Side-chain swaps in a minibinder against restriction endonuclease subunit S

The binder covered a mostly helical surface of a bacterial restriction endonuclease subunit S, where a strip of isoleucine, leucine and aromatic side chains was bordered by charged and polar ones.

Target sequence, possibly a single domain of the protein: MEQWKEYKLGDISNMKYGKLPPKQNNGSYPIWSGYRNVGFATTYNCRKGTIIVVARGVGGTGDVKISSEDCFLTNLSIAVELDNKICEPLYFYYKYKLSNLRYLDTGSAQSQITIDDLKRLSLKLPPLEEQKRITEILSSIDYKIELNRRINDNLMPTYYA

Starting binder, 63 residues: MSAAERRRRLENLRRELALLFYRFTWRRDNFGDDDDDDDDDDRALERFLDEVRDVLREYPDVL

In silico complex, binder last:
């Protein structure tokens, strides 16, 4: 019985570029510019659990991240909304966390990955239940690391926020 | 164990598991059907899970 099927990412997702950030510091939605939190917006364009591919910028193009909360994503990144009946977002995140997607960069003078580049990505996926079994293990370790970091860091709150 | 040592061990665990998963998925993406028939798919999953369990056994103090 076949457990793994091959897909094109464009066939199992919807993708959108991020936008220029509003200048607001009084909202509740973090604004992510590549790897940096640059403020808080009153609106969001990226839901929790969305795959984020860094599309432009020095040193980060091709990195794959997953949003931990509803957020405002800047134009340095592409939001990839996966069909959750086919691909678990955490599975996709872990699959590309180490390898990243930098090899899709087509920019000769400036690093860049486009939505069209991402649409052509081929990937083999196991059944959704297998994806969930694997991600439950991997995410439990990430969660424990995050809790330990927050406990230690929260005893020394930032005074420069 | 200190908070710094615990963090270092947890980060090592995460790195080991990430490498195991990367190798597992890379093999599925890059080997052809004649190398990975139906028996190998089931064994590959079982082997991956066994390796995860082996790694976890080395970190009882941080789990």
């Amino acid at each position: 019985m076949e457990q793994w099927k091959e897909y094109k990412l464009g066939d199992i997702s919807n993708m959108k570029y991020g936008k220029l950030p509003p200048k607001q510091n009084n909202g509740s939605y973090p604004i992510w510019s590549g790897y940096r939190n640059v403020g808080f917006a009153t609106t969001y364009n990226c839901r929790k659990g969305t795959i984020i591919v860094v599309a432009r910028g020095v040193g980060g193009t091709g990195d794959v991240k997953i949003s931990s909360e509803d957020c405002f994503l800047t134009n340095l990144s592409i939001a990839v909304e996966l069909d959750n009946k086919i691909c678990e977002p955490l599975y996709f995140y872990y699959k590309y966390k180490l390898s990243n997607l930098r090899y899709l960069d087509t920019g000769s003078a400036q690093s860049q990955i486009t939505i069209d580049d991402l649409k052509r990505l081929s990937l083999k996926l196991p059944p959704l239940e297998e994806q969930k079994r694997i991600t439950e293990i991997l995410s439990s370790i990430d969660y424990k690391i995050e809790l330990n970091r927050r406990i230690n860091d929260n005893l020394m709150p930032t005074y420069y926020a | 164990m200190s908070a710094a040592e615990r963090r270092r061990r947890l980060e090592n665990l995460r790195r080991e598991l990430a490498l195991l998963f990367y190798r597992f998925t890379w093999r599925r993406d890059n080997f052809g059907d004649d190398d990975d028939d139906d028996d190998d798919d089931d064994r590959a999953l079982e082997r991956f899970l066994d390796e995860v369990r082996d790694v976890l056994r080395e970190y009882p103090d941080v789990l």

The binder's first helix supplied most of the interface, running from target I145 and N148, past target Y94 and L138, to target W4 and K124. Its second helix rested against target E130 and I134. All structures and binding outcomes here were computed predictions, with no affinity measurements behind them. Each mutant was made from the running best, initially the starting binder, and compared with it. Swaps always name binder residues.

Mutant 1. F21Y+F24T changed two first-helix rings: F21 sat among target Y91, Y94, K95, I134 and L138, and F24 lay against target W4. Binding was evaluated for the pair, which was predicted to hurt it badly. The binder could no longer be placed reliably. Both swaps added a hydroxyl at a largely nonpolar contact, and either could have been responsible.

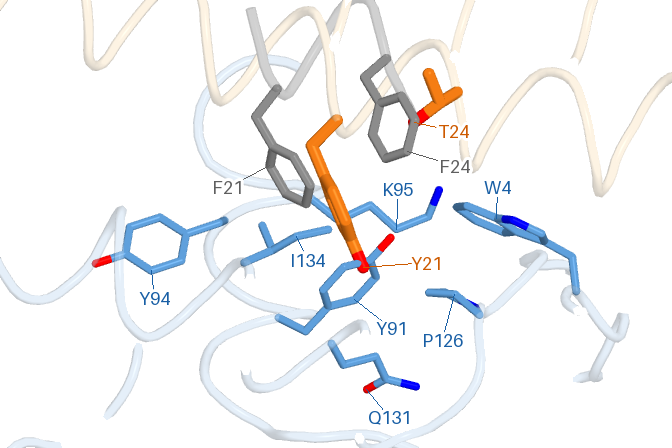
F21Y+F24T laid onto the earlier pose near target W4, Y91, Y94 and I134, with old side chains gray, new ones orange and target residues blue. Dashes in these pictures mark polar contacts in a single prediction; the text follows the consensus of the predictions, so the two can differ.

Mutant 2. F21Y alone altered the ring between target Y91, Y94 and I134, leaving binder F24 intact. Were it adopted, the target would be expected to be held far more weakly. Again no dependable complex emerged. One added hydroxyl was thus enough, probably because the pocket offered it neither room nor a hydrogen-bond partner.

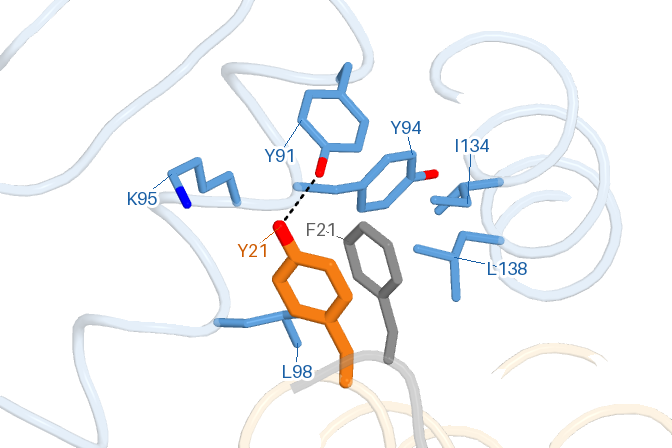
F21Y among target Y91, Y94, K95, L98, I134 and L138.

Mutant 3. A18L enlarged a first-helix alanine that touched target L98. The predicted consequence was greatly strengthened binding, and this mutant became the running best. L18 kept target L98 and also reached target Y94, probably filling hydrophobic space that a methyl group had left open. Elsewhere, binder A3 gained a backbone hydrogen bond to target N148, and binder R14 a hydrogen bond to target Y93, while binder L17 lost contact with target I141.

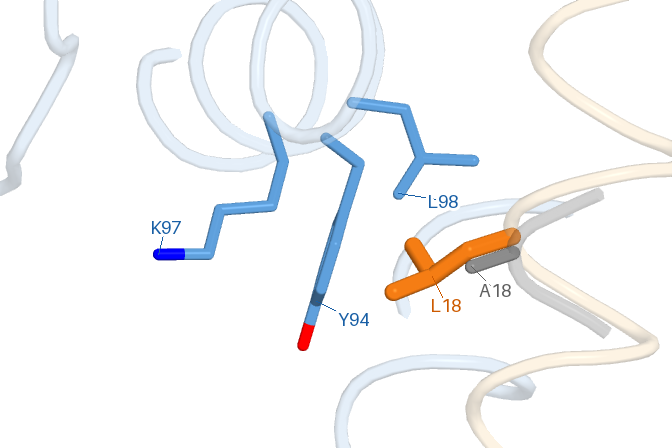
A18L beside target Y94, K97 and L98.

Mutant 4. L10E+F48H replaced a first-helix leucine lying against target K144 and I145 and a second-helix ring on target I134. For binding to the target, the pair was computed to be very harmful. E10 kept target I145 and hydrogen-bonded to target N148 but lost target K144, and H48 only grazed target I134. Polar gains, including a salt bridge from binder R7 to target D153, apparently could not replace the nonpolar contact given up.

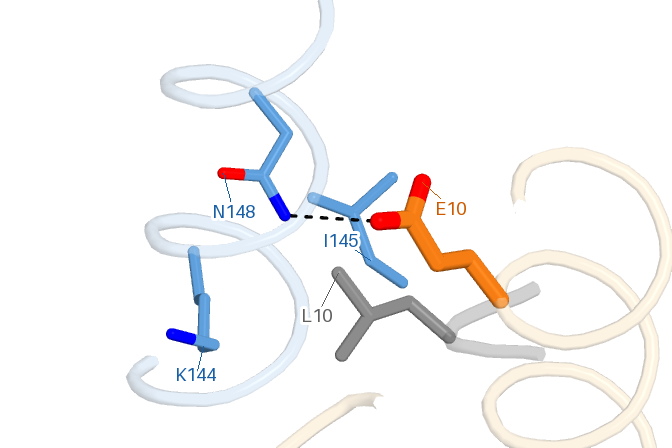
L10E beside target K144, I145 and N148.

Mutant 5. A4T+D38E changed A4, which brushed target N152 from the start of the first helix, and D38, a second-helix residue with no lasting target contact. In this mutant, the binder's modelled hold on the target was about the same. Neither new residue engaged the target consistently, suggesting that both lay outside the working interface. The swaps were not kept.

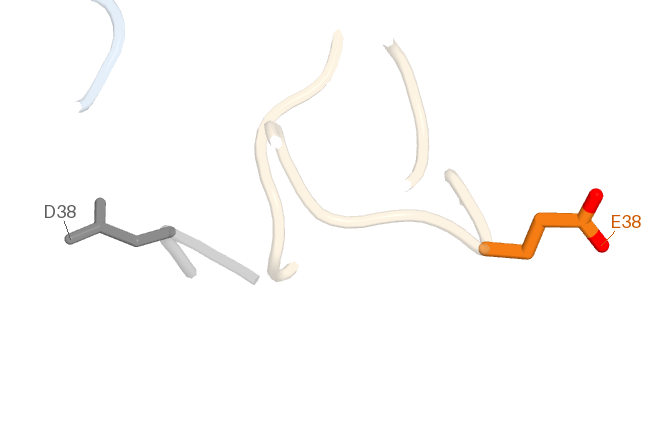
D38E with the old binder laid onto the new pose and no target residue near enough to draw.

Mutant 6. L17E+Y22W altered the first helix where L17 met target L138 and Y22 met target S99. As a result, predicted affinity fell sharply. No reliable binding arrangement was found. Burying a carboxylate against a leucine seemed the likelier cost, although the bulkier tryptophan could not be excluded.

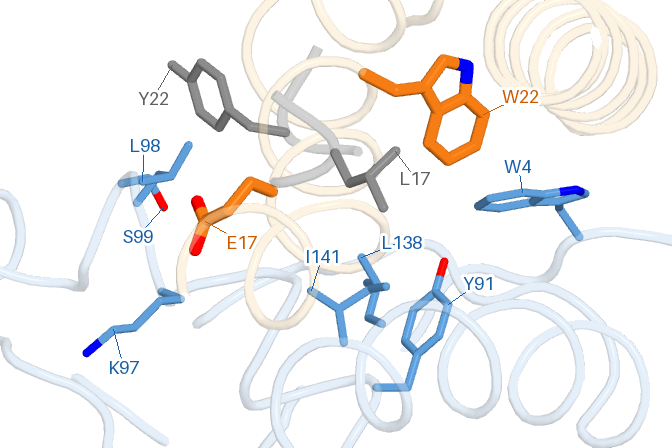
L17E+Y22W laid onto the earlier pose near target L98, S99, L138 and I141.

Mutant 7. L13P+F48W replaced the first-helix leucine on target I141 and the second-helix phenylalanine on target I134. When binding was computed, the pair hurt it severely. P13 made no sustained target contact, while W48 reached target L138 as well as I134. Proline lacks the backbone NH that a helix needs, so distortion may have outweighed the added contact, but the swaps were not separated.

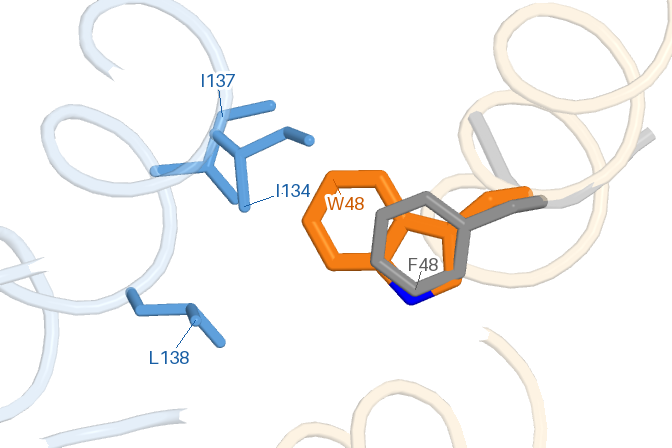
F48W beside target I134, I137 and L138.

Mutant 8. F48I+L49H changed second-helix neighbours, with F48 resting on target I134 and L49 skimming target R133 and I137. With these swaps adopted, the target was predicted to be held much more weakly. The binder's position became uncertain, leaving no contacts to interpret. Losing the flat ring, or bringing polar histidine toward target I137, could each have contributed.

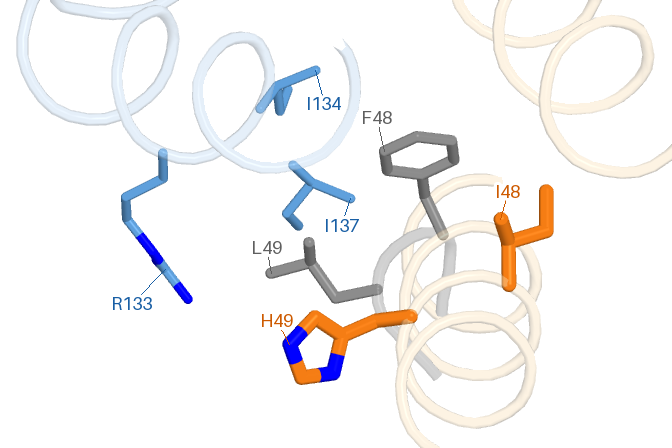
F48I+L49H laid onto the earlier pose near target R133, I134 and I137.

Mutant 9. L19F+V62M changed a first-helix leucine against target L98 and a loop valine in slight contact with target K144. The computed consequence was weakened binding. F19 only brushed target L98, M62 stayed marginal, and binder R6 lost target N148. The rigid ring may have fitted less well than leucine, though a cost from methionine remained possible.

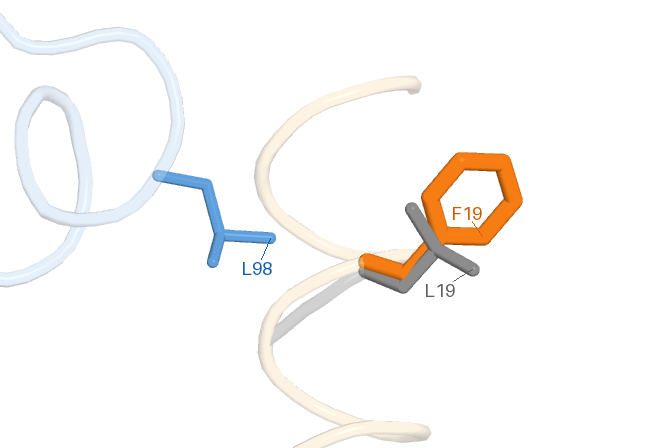
L19F beside target L98.

Mutant 10. F21Y was made again, now alongside binder L18, with F21 still enclosed by target Y91, Y94, K95, I134 and L138. For predicted binding, the swap was very harmful. No trustworthy placement resulted, suggesting that better packing nearby had not made the pocket tolerant of a hydroxyl.

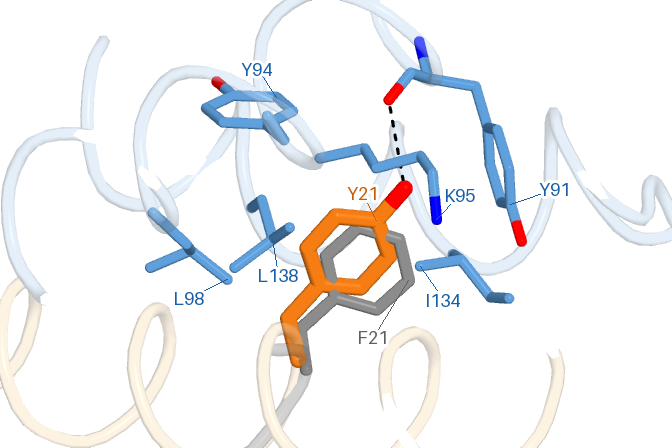
F21Y with target Y91, Y94, K95, L98, I134 and L138 around it.

Mutant 11. D29E+G32P changed the end of the first helix and the following loop. D29 formed a salt bridge with target K95 and a hydrogen bond to the backbone of target K124, a residue that G32 grazed. In this mutant, the binder's predicted hold was weaker. E29 kept the salt bridge and touched target K124 without the hydrogen bond, and P32 remained peripheral. Binder R28 also lost its hydrogen bond to target K124, and binder T25 lost target K95. The longer acid or the stiffer loop probably disturbed this closely spaced network.

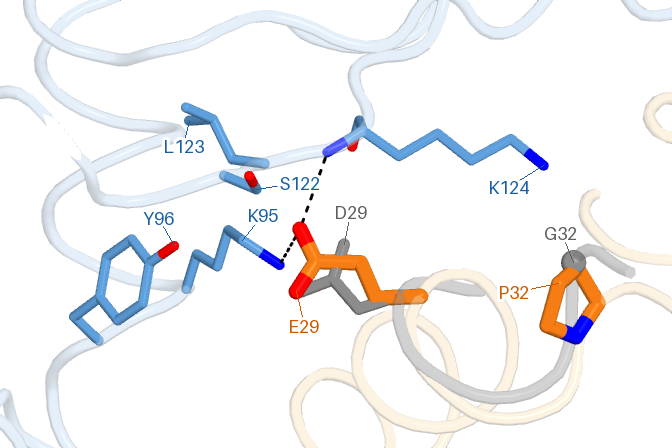
D29E+G32P near target K95, L123 and K124.

Mutant 12. Y22N+R28M replaced the first-helix tyrosine on target S99 and the arginine that lay against target W4 and made a backbone hydrogen bond to target K124. Computed affinity held roughly steady as a result, and the pair was not kept. N22 made only glancing contacts, while M28 retained target W4 without the hydrogen bond. A new salt bridge from binder D41 to target K124 may have offset the losses.

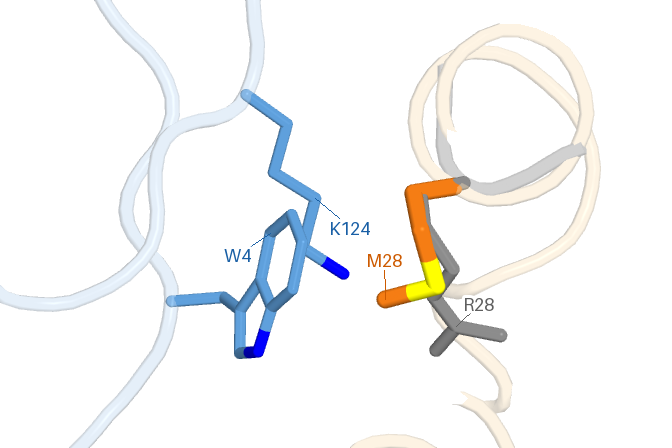
R28M beside target W4 and K124.

Mutant 13. L17I exchanged the first-helix leucine on target L138 for its isomer. Binding was modelled for this swap, which hurt it. I17 still met target L138, as did binder L18 now, while binder A3 lost its hydrogen bond to target N148. The local contacts did not explain the decline, though isoleucine's branching near the backbone may have suited the helix less well.

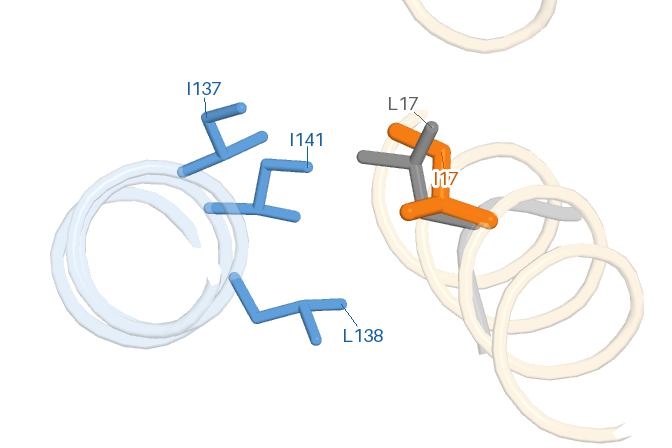
L17I beside target I137, L138 and I141.

Mutant 14. R7E+F24M changed two first-helix residues: R7 lay against the likewise positive target R149, and F24 against target W4. With the pair adopted, the target was expected to be held more tightly, and this mutant became the running best, retaining A18L. Binder E7 and E11 both formed salt bridges with target R149, and M24 kept target W4. Binder R14 lost its hydrogen bond to target Y93 and sat near the positive target K97. Turning repulsion into attraction was a plausible reason for the gain, but methionine's share was not isolated.

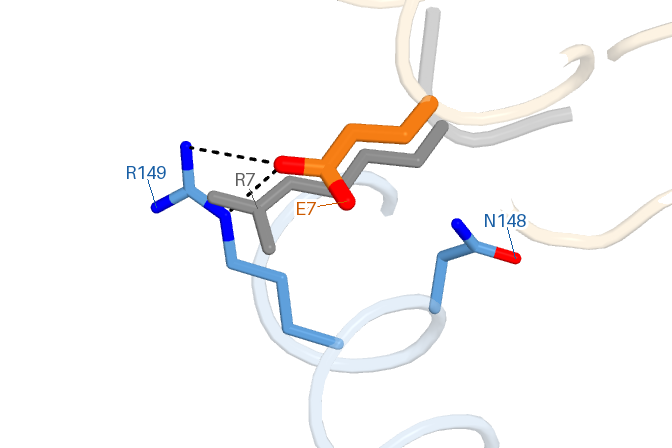
R7E beside target N148 and R149.

Mutant 15. E7R+L49W restored arginine where E7 paired with target R149 and enlarged the second-helix leucine that skimmed target R133 and I137. The predicted consequence was roughly preserved binding, so the running best stood. W49 lay against target R133, I134 and I137 and hydrogen-bonded to target E130, but both salt bridges to target R149 disappeared. A gain at one site may have cancelled a loss at the other.

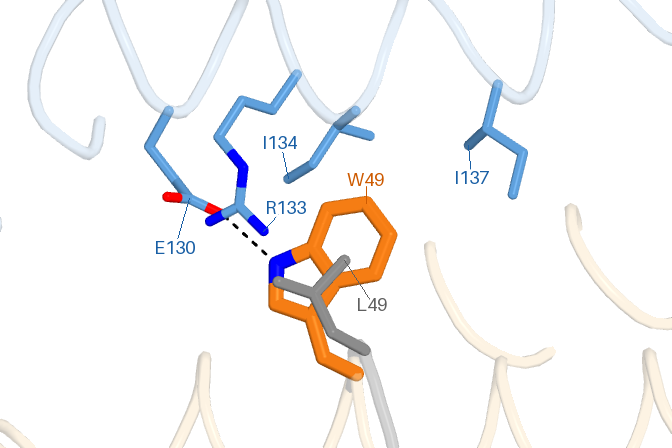
L49W beside target E130, R133, I134 and I137.

Mutant 16. F21H put a smaller ring where phenylalanine contacted target Y91, Y94, K95, I134 and L138. For modelled binding, it was severely harmful. No convincing complex formed. With tyrosine larger and histidine smaller, their shared polarity seemed a better explanation than size alone.

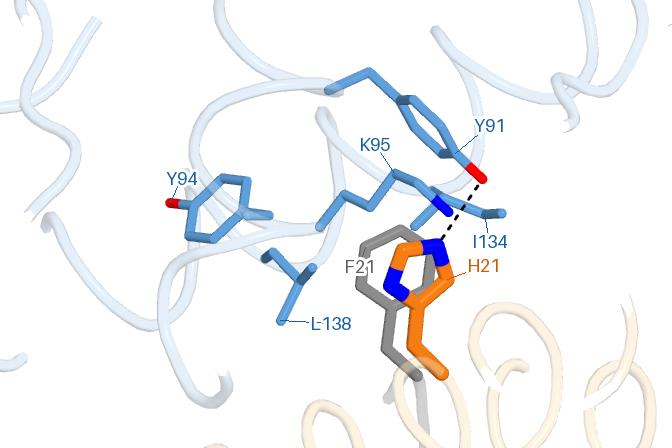
F21H among target Y91, Y94, K95, I134 and L138.

Mutant 17. Y22D replaced the first-helix ring on target S99 with a short acid. In this mutant, the binder's computed hold was essentially unchanged, and the swap was not carried forward. D22 touched target L98 instead. The tyrosine's contact apparently contributed little, as would fit a partly exposed edge position.

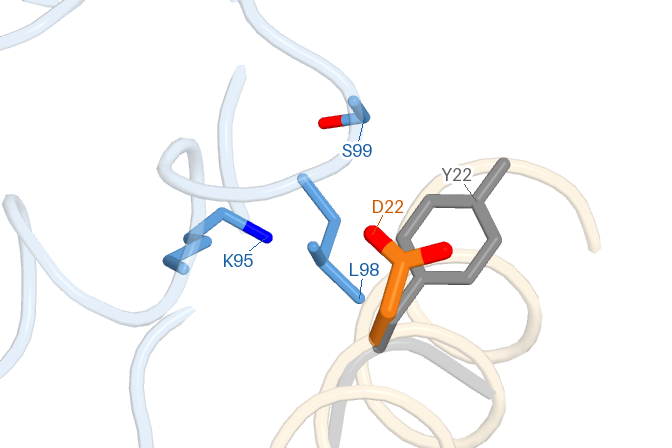
Y22D near target K95, L98 and S99.

Mutant 18. E11Y replaced a first-helix glutamate that touched target I145 and formed a salt bridge with target R149. Predicted affinity held at about the same level, leaving the running best in place. Y11 kept target I145 but lost the bridge, which may have been dispensable with binder E7 available to pair with the same arginine.

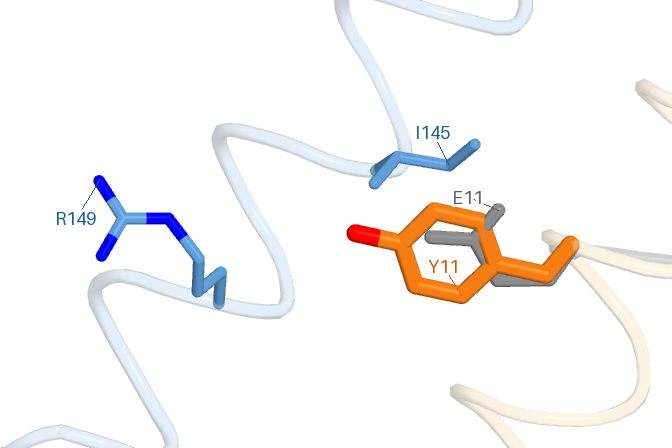
E11Y beside target I145 and R149.

The best design overall was mutant 14, carrying R7E+A18L+F24M. It had a confidently modelled interface and was predicted to bind far better than the starting binder.

Final sequence: MSAAERERRLENLRRELLLLFYRMTWRRDNFGDDDDDDDDDDRALERFLDEVRDVLREYPDVL

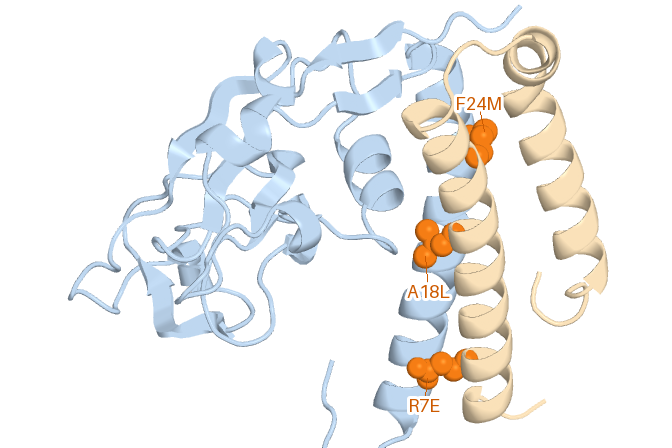
The whole final complex, with the target pale blue, the binder pale orange and side chains that differ from the start as orange spheres.

Against this target, the predictions favored a nonpolar core on the binder's first helix: phenylalanine at 21 in the pocket around target Y94 and I134, leucine at 18 reaching target Y94 and L98, and leucine at 17 on target L138. Paired swaps gave less direct support for keeping binder L10, L13, L19 and F48 on the hydrophobic strip, and binder D29 and G32 near target K124. They also favored an acid at 7 facing target R149 together with methionine at 24 on target W4. Binder positions 4, 11, 22, 28 and 38 tolerated at least some change.

The predictions argued most clearly against polar rings at 21, and also against isoleucine at 17. With the caution owed to paired swaps, they disfavored charged or polar side chains along the hydrophobic strip and proline within the first helix.